The target is a DNA-binding ferritin-like protein of the Dps family from Bacilli, and the sequence below may be only one domain of it. The binder is a nanobody. Residues are numbered sequentially along each chain as shown, so the nanobody numbers do not follow an antibody scheme.

Target sequence: MENKRSLLDCMLGLEEKKVWKAMEARAKELPESYYEDYKALQKYLWISGTGEWEQSKLIFNGLLDLLEELAAEGRQLTDVTGPDVAAFCDELAENKDWRDKYRQKLNKSVKLEEI

Starting nanobody: QVQLVESGGGLVQAGGSLRLSCAVSGRDFSKNAMGWFRQAPGKEREFVATISSGGVGTLYADSVKGRFTISRDTAKNMVFLQMNSLKIEDTALYYCAVSRESFIFGYSPEENYAYWGQGTQVTVSS

In silico complex, binder last:
Amino acid sequence: MENKRSLLDCMLGLEEKKVWKAMEARAKELPESYYEDYKALQKYLWISGTGEWEQSKLIFNGLLDLLEELAAEGRQLTDVTGPDVAAFCDELAENKDWRDKYRQKLNKSVKLEEI
Amino acid sequence: QVQLVESGGGLVQAGGSLRLSCAVSGRDFSKNAMGWFRQAPGKEREFVATISSGGVGTLYADSVKGRFTISRDTAKNMVFLQMNSLKIEDTALYYCAVSRESFIFGYSPEENYAYWGQGTQVTVSS
């Protein structure tokens, strides 16, 4: 018998599932086209993204902030991203502010040691 | 300390062009969005344009869309605003701004921007 579990069950604990549900509830309050945009972005970023929960939480809440403001102003997601929505998502996934602290420390440490 | 210094403002005839620059120093903002706002005399400061940290995402106020182009040079910590087909109503003090750290994209609300320059005056004459 194959030992299969849903990917969500294997990757998220109880507390993370609560946060996920809260983000989904927030997304469902968006107008339908914006909700569909959120789900498409979420799927792309989840499949192609880092898999790191803290980064995912930051990115998805940021996307909800953006979509809520676009909806309030009557603007479309492509007004922000241009036609290549995937490139915008890739930029978000590469913006690892928490990781950048350690990257910057490393770069400074190597430079300081060379003095 | 963090400093934002705008330049490139001046007097220009309607239909003309200007290019604003903003040099940001004191910290690395390569992972922050940057934007331009403007304030005409006697009016509230208004959003003009914003650009995402890697330059892929942009947003413009409806009044400038198609005429203004925001760009950035992340390596030099600079943001630019190319203003074409200038109108008298574009006359304002133009500010550059840098987004708060925790936001992925700054977009239009002022409260998403933590650092501001002193502004550069753009005056469009008929």

The starting design sat mostly on helices of the target, using all three of its CDR loops. In CDR1, K31 lay against target N95 and made a backbone hydrogen bond to it. In CDR2, the S52 side chain and the backbones of G54, G55 and V56 hydrogen-bonded to target E91, while L59 rested on target R75 and V80. In CDR3, I104 met target L92, F105 covered L66 and V80, and Y107 lay over D65, L66 and E69. Framework residues D62 and K65 formed salt bridges with target R75 and D79.

Structures and outcomes alike are computed: a model scored predicted interfaces, and nothing here was measured in a laboratory.

## Design 1: S52Y + G54K + P109Y

Two mutations fell in CDR2, where the S52 side chain and the G54 backbone both hydrogen-bonded to target E91. The third replaced P109 in CDR3, which only grazed target E69. The modeled complex suggested that the trio loosened binding relative to the starting design, which remained the current lead. No reliable pose came with it, so the new contacts are unknown. Bulk in the close-fitting CDR2 loop may have been costly, but the three mutations cannot be separated.

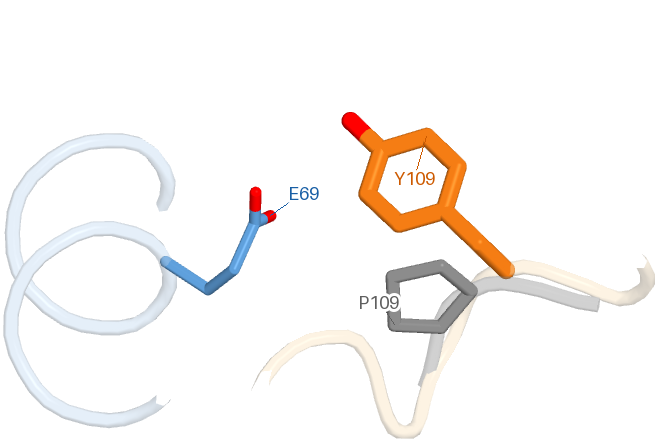
P109Y laid onto the earlier design's pose near target residue E69, with the old side chain in gray, the new one in orange and the target in blue. In every panel, a dashed line is a polar contact in that particular model; only those that persist from model to model count as bonds in the text.

## Design 2: F105L

F105, in CDR3, rested on target L66 and V80. For the binder in complex with the target, F105L was predicted to be an affinity-neutral change, so the current lead stayed. L105 kept only a light touch on L66. Leucine is smaller than phenylalanine but still greasy, which may be why the lost contact cost so little.

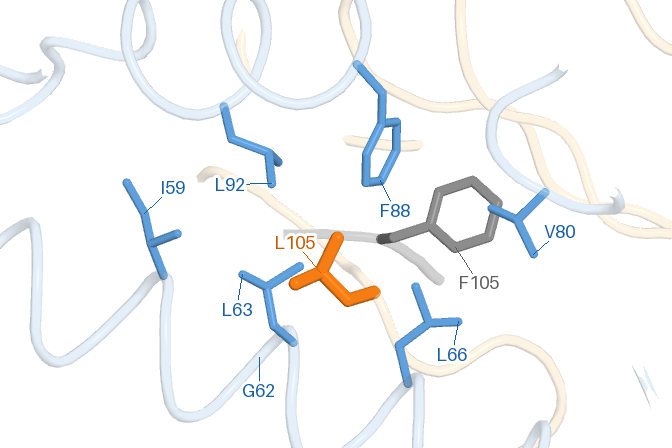
F105L with target residues I59, G62, L63, L66, V80, F88 and L92.

## Design 3: S52K + S53L + L59Q

All three mutations were in CDR2. S52 hydrogen-bonded to target E91, S53 lightly touched E91 and N95, and L59 lay against R75 and V80. Binding was evaluated computationally for the trio, which hurt it, and the current lead was kept. The model gave no trustworthy pose. Polar glutamine is a poorer partner than leucine for V80, which may have contributed, though no single mutation can be blamed.

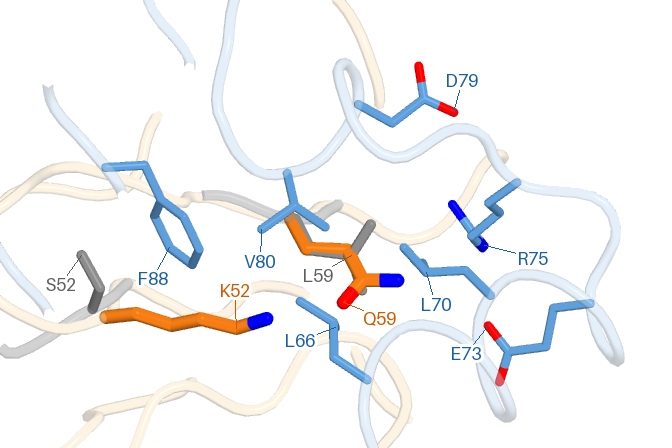
S52K and L59Q laid onto the earlier design's pose, with target residues including E73, R75, D79, V80 and F88.

## Design 4: L59H + E101K

L59 was again resting on target R75 and V80, while E101, in CDR3, had no steady contact with the target. Basically, the pair was predicted to push binding downward, and the current lead did not change. The new pose was too uncertain to read. Since L59 was the residue in contact, losing its greasy side chain is the likelier cause, but E101K was not tested alone.

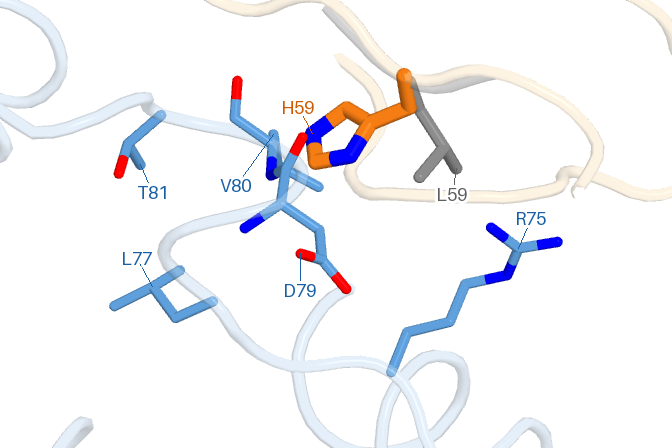
L59H laid onto the earlier design's pose, with target residues R75, L77, D79, V80 and T81.

## Design 5: G55D

G55, in CDR2, gave a backbone hydrogen bond to target E91. With G55D made, the binder was expected to grip the target more loosely than the current lead, which therefore stayed. No dependable pose was available. Aspartate adds a side chain where glycine had none, and its negative charge would sit near the negative E91; either could explain the loss.

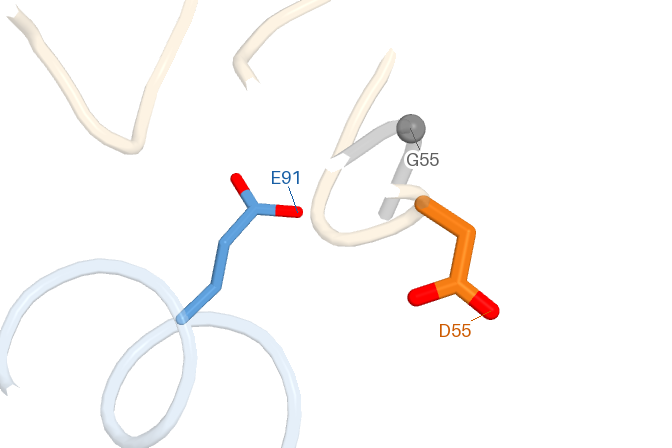
G55D laid onto the earlier design's pose, with target residue E91.

## Design 6: G54N + Y107F

G54 offered a backbone hydrogen bond to target E91, and Y107, in CDR3, lay over D65, L66 and E69. Against this pair, the current lead was predicted to be the better binder, and it was retained. The pose was again unreliable. The mutations put a side chain on a glycine and removed a tyrosine hydroxyl, and this design cannot say which mattered.

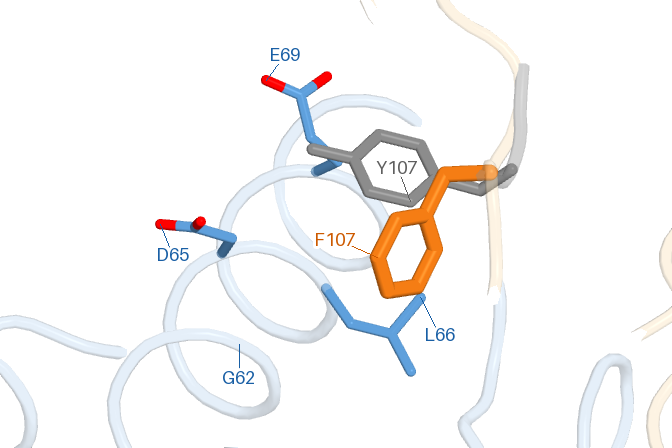
Y107F laid onto the earlier design's pose, with target residues G62, D65, L66 and E69.

## Design 7: P109K

This design changed P109 alone, the CDR3 residue that grazed target E69. The modeled complex suggested that P109K tightened binding, and it became the current lead. K109 itself made no steady contact, while F105 gained L92 and gave up V80. The contacts do not fully explain the gain; a positive charge in the neighborhood of acidic E69 may have helped.

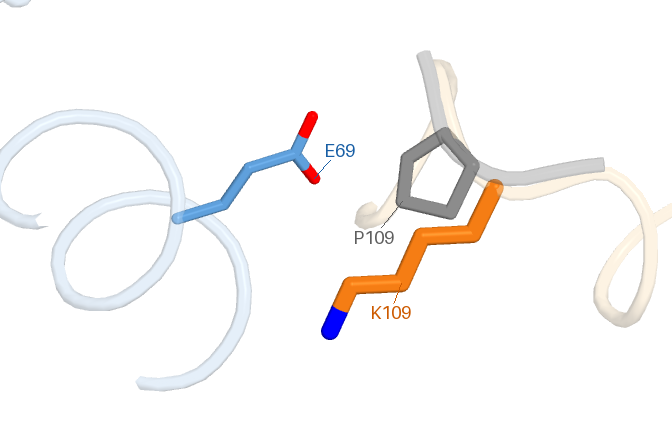
P109K with target residue E69.

## Design 8: F105Y

In the new lead, F105 lay against target G62, L66, F88 and L92. F105Y was predicted to be an affinity-neutral change, so the lead was not replaced. Y105 held on to G62 and L66 but not F88 or L92, and K31 lost its backbone hydrogen bond to N95. Tyrosine is still a large aromatic residue, which may explain why it was tolerated.

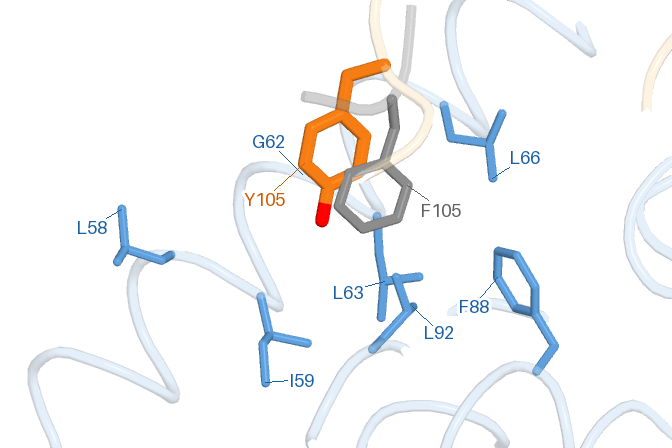
F105Y with target residues L58, I59, G62, L63, L66, F88 and L92.

## Design 9: S52Y + G57K + K109N

S52 hydrogen-bonded to target E91, G57 lightly touched V80 and F88, and K109 had no steady contact. Binding was evaluated in the model for all three together, and they hurt it badly. The current lead stayed, and no usable pose emerged. The set placed larger side chains in CDR2 and removed the lysine charge near E69, so several causes are possible and none is isolated.

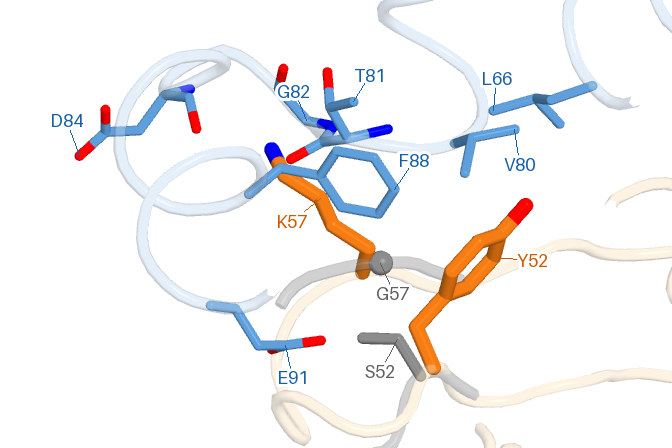
S52Y and G57K laid onto the earlier design's pose, with target residues including V80, T81, F88 and E91.

## Design 10: K31N + F105Y

K31, in CDR1, lay against target N95 and D97 and gave N95 a backbone hydrogen bond; F105 still covered G62, L66, F88 and L92. Basically, the pair was predicted to push binding nowhere, and the lead was unchanged. N31 kept both kinds of contact with N95 but lost D97, while Y105 lost only F88. The main contacts survived, which fits the flat result.

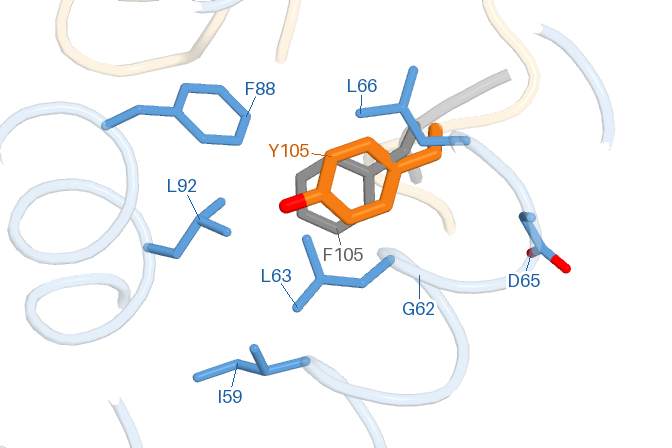
F105Y with target residues I59, G62, L63, D65, L66, F88 and L92.

## Design 11: F105L

The mutation from Design 2 now returned on a lead carrying K109, with F105 resting on target G62, L66, F88 and L92. With F105L made, the binder was expected to grip the target far more tightly than before, and it became the current lead. L105 settled against G62, L63 and L92. Y107 gained a backbone hydrogen bond to E69, while K31 lost its own to N95. A smaller greasy side chain may suit this patch better, though the same swap was neutral before P109K, so context mattered.

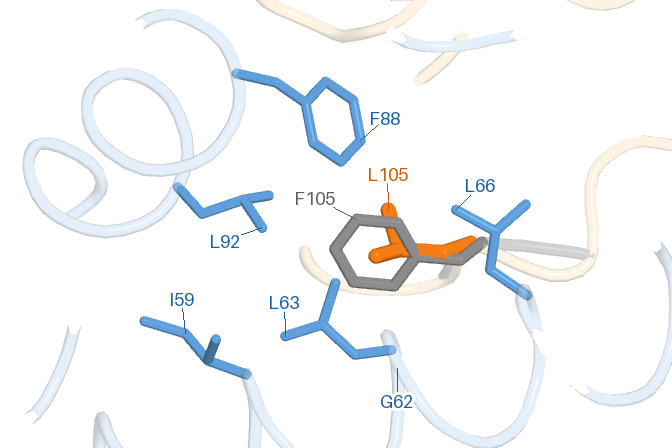
F105L with target residues I59, G62, L63, L66, F88 and L92.

## Design 12: G55K + L105H + Y107F

G55 lightly touched target E91, L105 lay against G62, L63 and L92, and Y107 gave E69 a backbone hydrogen bond. Against this trio, the current lead was predicted to be much the better binder, and it was kept. No firm pose was produced. Histidine is more polar than leucine and suits a greasy patch less well, a plausible contributor among three changes.

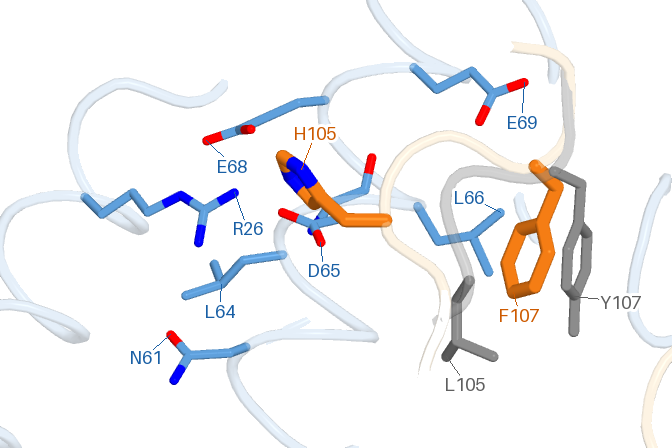
L105H and Y107F laid onto the earlier design's pose, with target residues including R26, D65, L66, E68 and E69.

## Design 13: N32R + G106R + Y107F

N32, in CDR1, had no steady contact; G106, in CDR3, lightly touched target D65 and E69; and Y107 made its backbone hydrogen bond to E69. The modeled complex suggested that the three together tightened binding, making this the current lead. R32 formed a salt bridge with D97, and R106 formed others with D65 and E68, despite lying near the like-charged R26. F107 kept the hydrogen bond and rested on L66. New charge pairs are the likeliest reason, but the credit is shared.

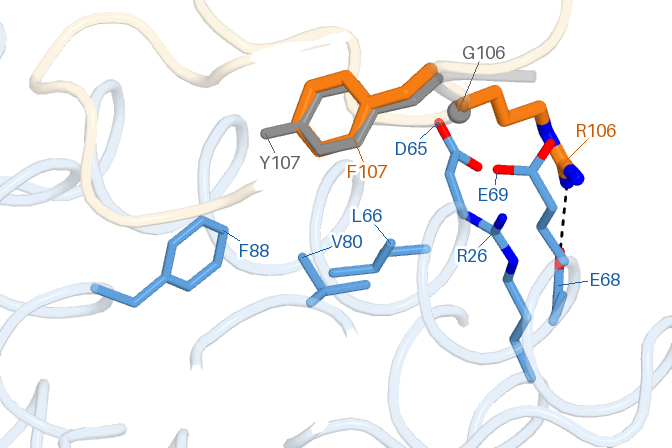
G106R and Y107F with target residues R26, D65, L66, E68, E69, V80 and F88.

## Design 14: E111R

E111, in CDR3, had no steady contact with the target. E111R was predicted to be an affinity-neutral change, and the lead stayed. R111 found no steady contact either, so the charge reversal apparently lay too far from the interface to matter.

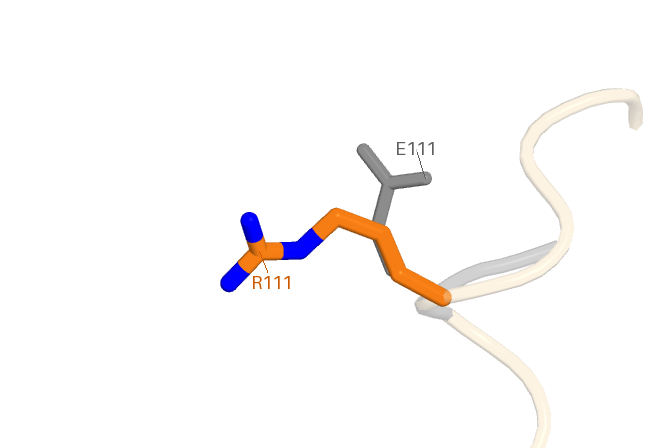
E111R, with no target residue close enough to be drawn.

## Design 15: L105K

L105 rested on target G62, L63 and L92. Binding was evaluated in the model for L105K alone, which hurt it severely, so the lead was kept. K105 left that patch and only brushed D65 and E69. F103 lost its contact with N95, and R106 lost its salt bridge with D65. A charged side chain is a poor match for a greasy patch, the likely reason here.

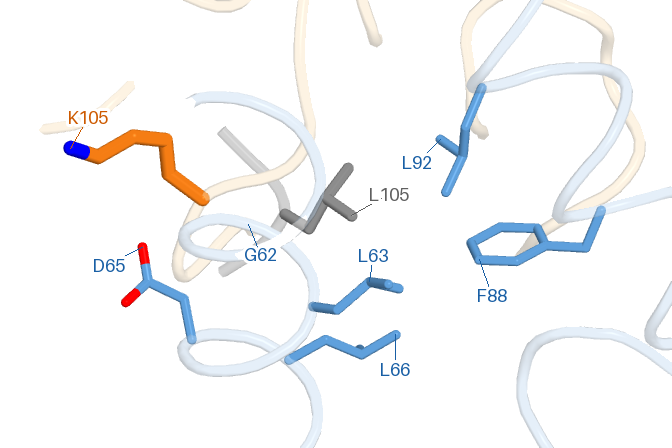
L105K with target residues G62, L63, D65, L66, F88 and L92.

## Design 16: I104S + F107Y

I104, in CDR3, no longer had a steady contact, while F107 rested on target L66 and gave E69 a backbone hydrogen bond. Basically, the pair was predicted to push binding upward, and it became the current lead. S104 still touched nothing steadily. Y107 lay on L66 and V80 but lost its hydrogen bond. Nearby, R106 added a salt bridge with E69, and the S108 side chain switched its hydrogen bond from E69 to E73. Broader contact from Y107 may have helped, though I104S was not separated from it.

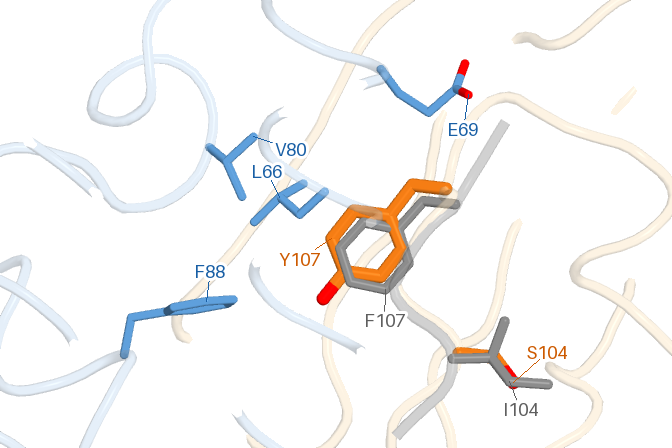
I104S and F107Y with target residues L66, E69, V80 and F88.

## Design 17: S108A

The S108 side chain, in CDR3, hydrogen-bonded to target E73. With S108A made, the binder was expected to grip the target about as tightly as the lead, which stayed. A108 made no steady contact, which suggests that this hydrogen bond was worth little.

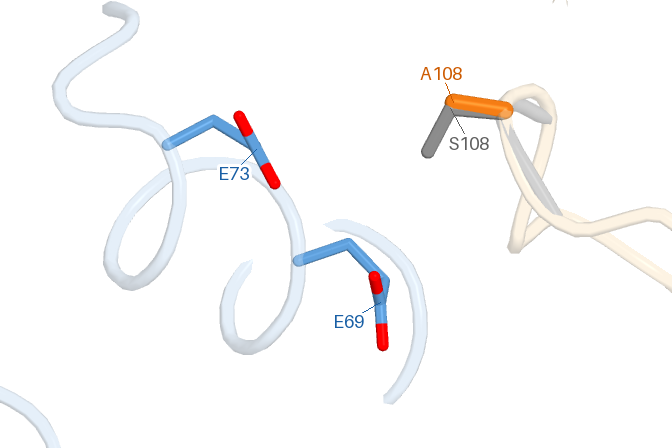
S108A with target residues E69 and E73.

## Design 18: R32Y

R32 held its salt bridge with target D97. Against R32Y, the current lead was predicted to be the better binder, and it was retained. Y32 only skimmed D97. S102 gained a hydrogen bond to N95, but K31 lost its backbone hydrogen bond to that residue, and F103 lost L92. Tyrosine cannot replace arginine's positive charge beside an aspartate, the probable reason for the loss.

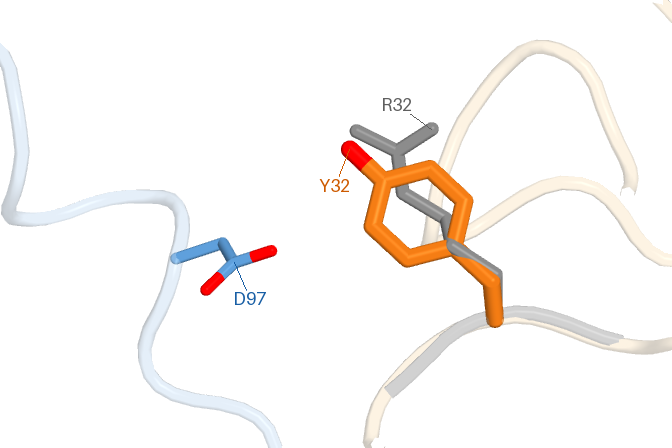
R32Y with target residue D97.

## The overall best

The design from I104S + F107Y finished as the overall best, predicted to bind far better than the start. It carries N32R, I104S, F105L, G106R and P109K; position 107 is tyrosine again, as it began.

Final nanobody: QVQLVESGGGLVQAGGSLRLSCAVSGRDFSKRAMGWFRQAPGKEREFVATISSGGVGTLYADSVKGRFTISRDTAKNMVFLQMNSLKIEDTALYYCAVSRESFSLRYSKEENYAYWGQGTQVTVSS

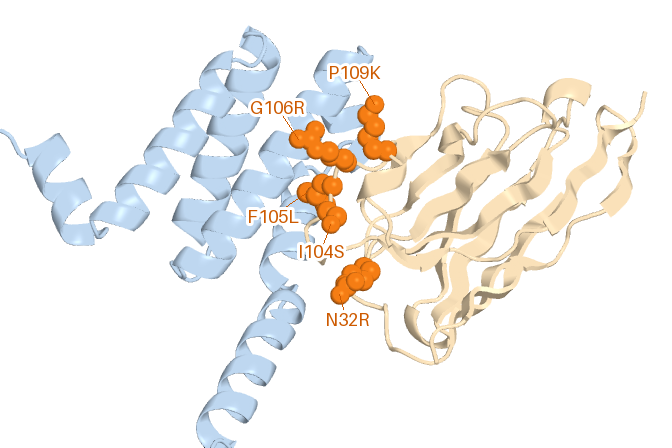
The whole final complex, with the target in pale blue, the binder in pale orange and the side chains that differ from the start as orange spheres.

## What this target wants from a binder

The predictions favor a greasy CDR3 center flanked by positive charge. At position 105, leucine did best, resting on target G62, L63 and L92. Aromatic residues were tolerated in earlier leads, while lysine alone was severely damaging.

Around that center, the target is acidic. Arginine at 32 is well supported, because it pairs with D97 and changing it to tyrosine cost predicted binding. Arginine at 106 pairs with D65, E68 and E69, but it arrived with other mutations, so its own share is unknown. Lysine at 109 helped when introduced alone, and in the final model it forms a salt bridge with E69.

At 107, a ring that can rest on L66 and V80 seems useful. Tyrosine is in the final design, but phenylalanine also appeared in an improved one, so the preference is tentative.

CDR2 is best left small and close to E91. G55D alone was harmful, and every set that altered S52, G54 or G57 lost ground, though those positions were never tested singly. Leucine at 59 also looks worth keeping, with the same caution. The predictions advise against bulk or negative charge beside E91, and against charge in the greasy patch under position 105. Changes at 108 and 111 made little difference, so effort is better spent elsewhere.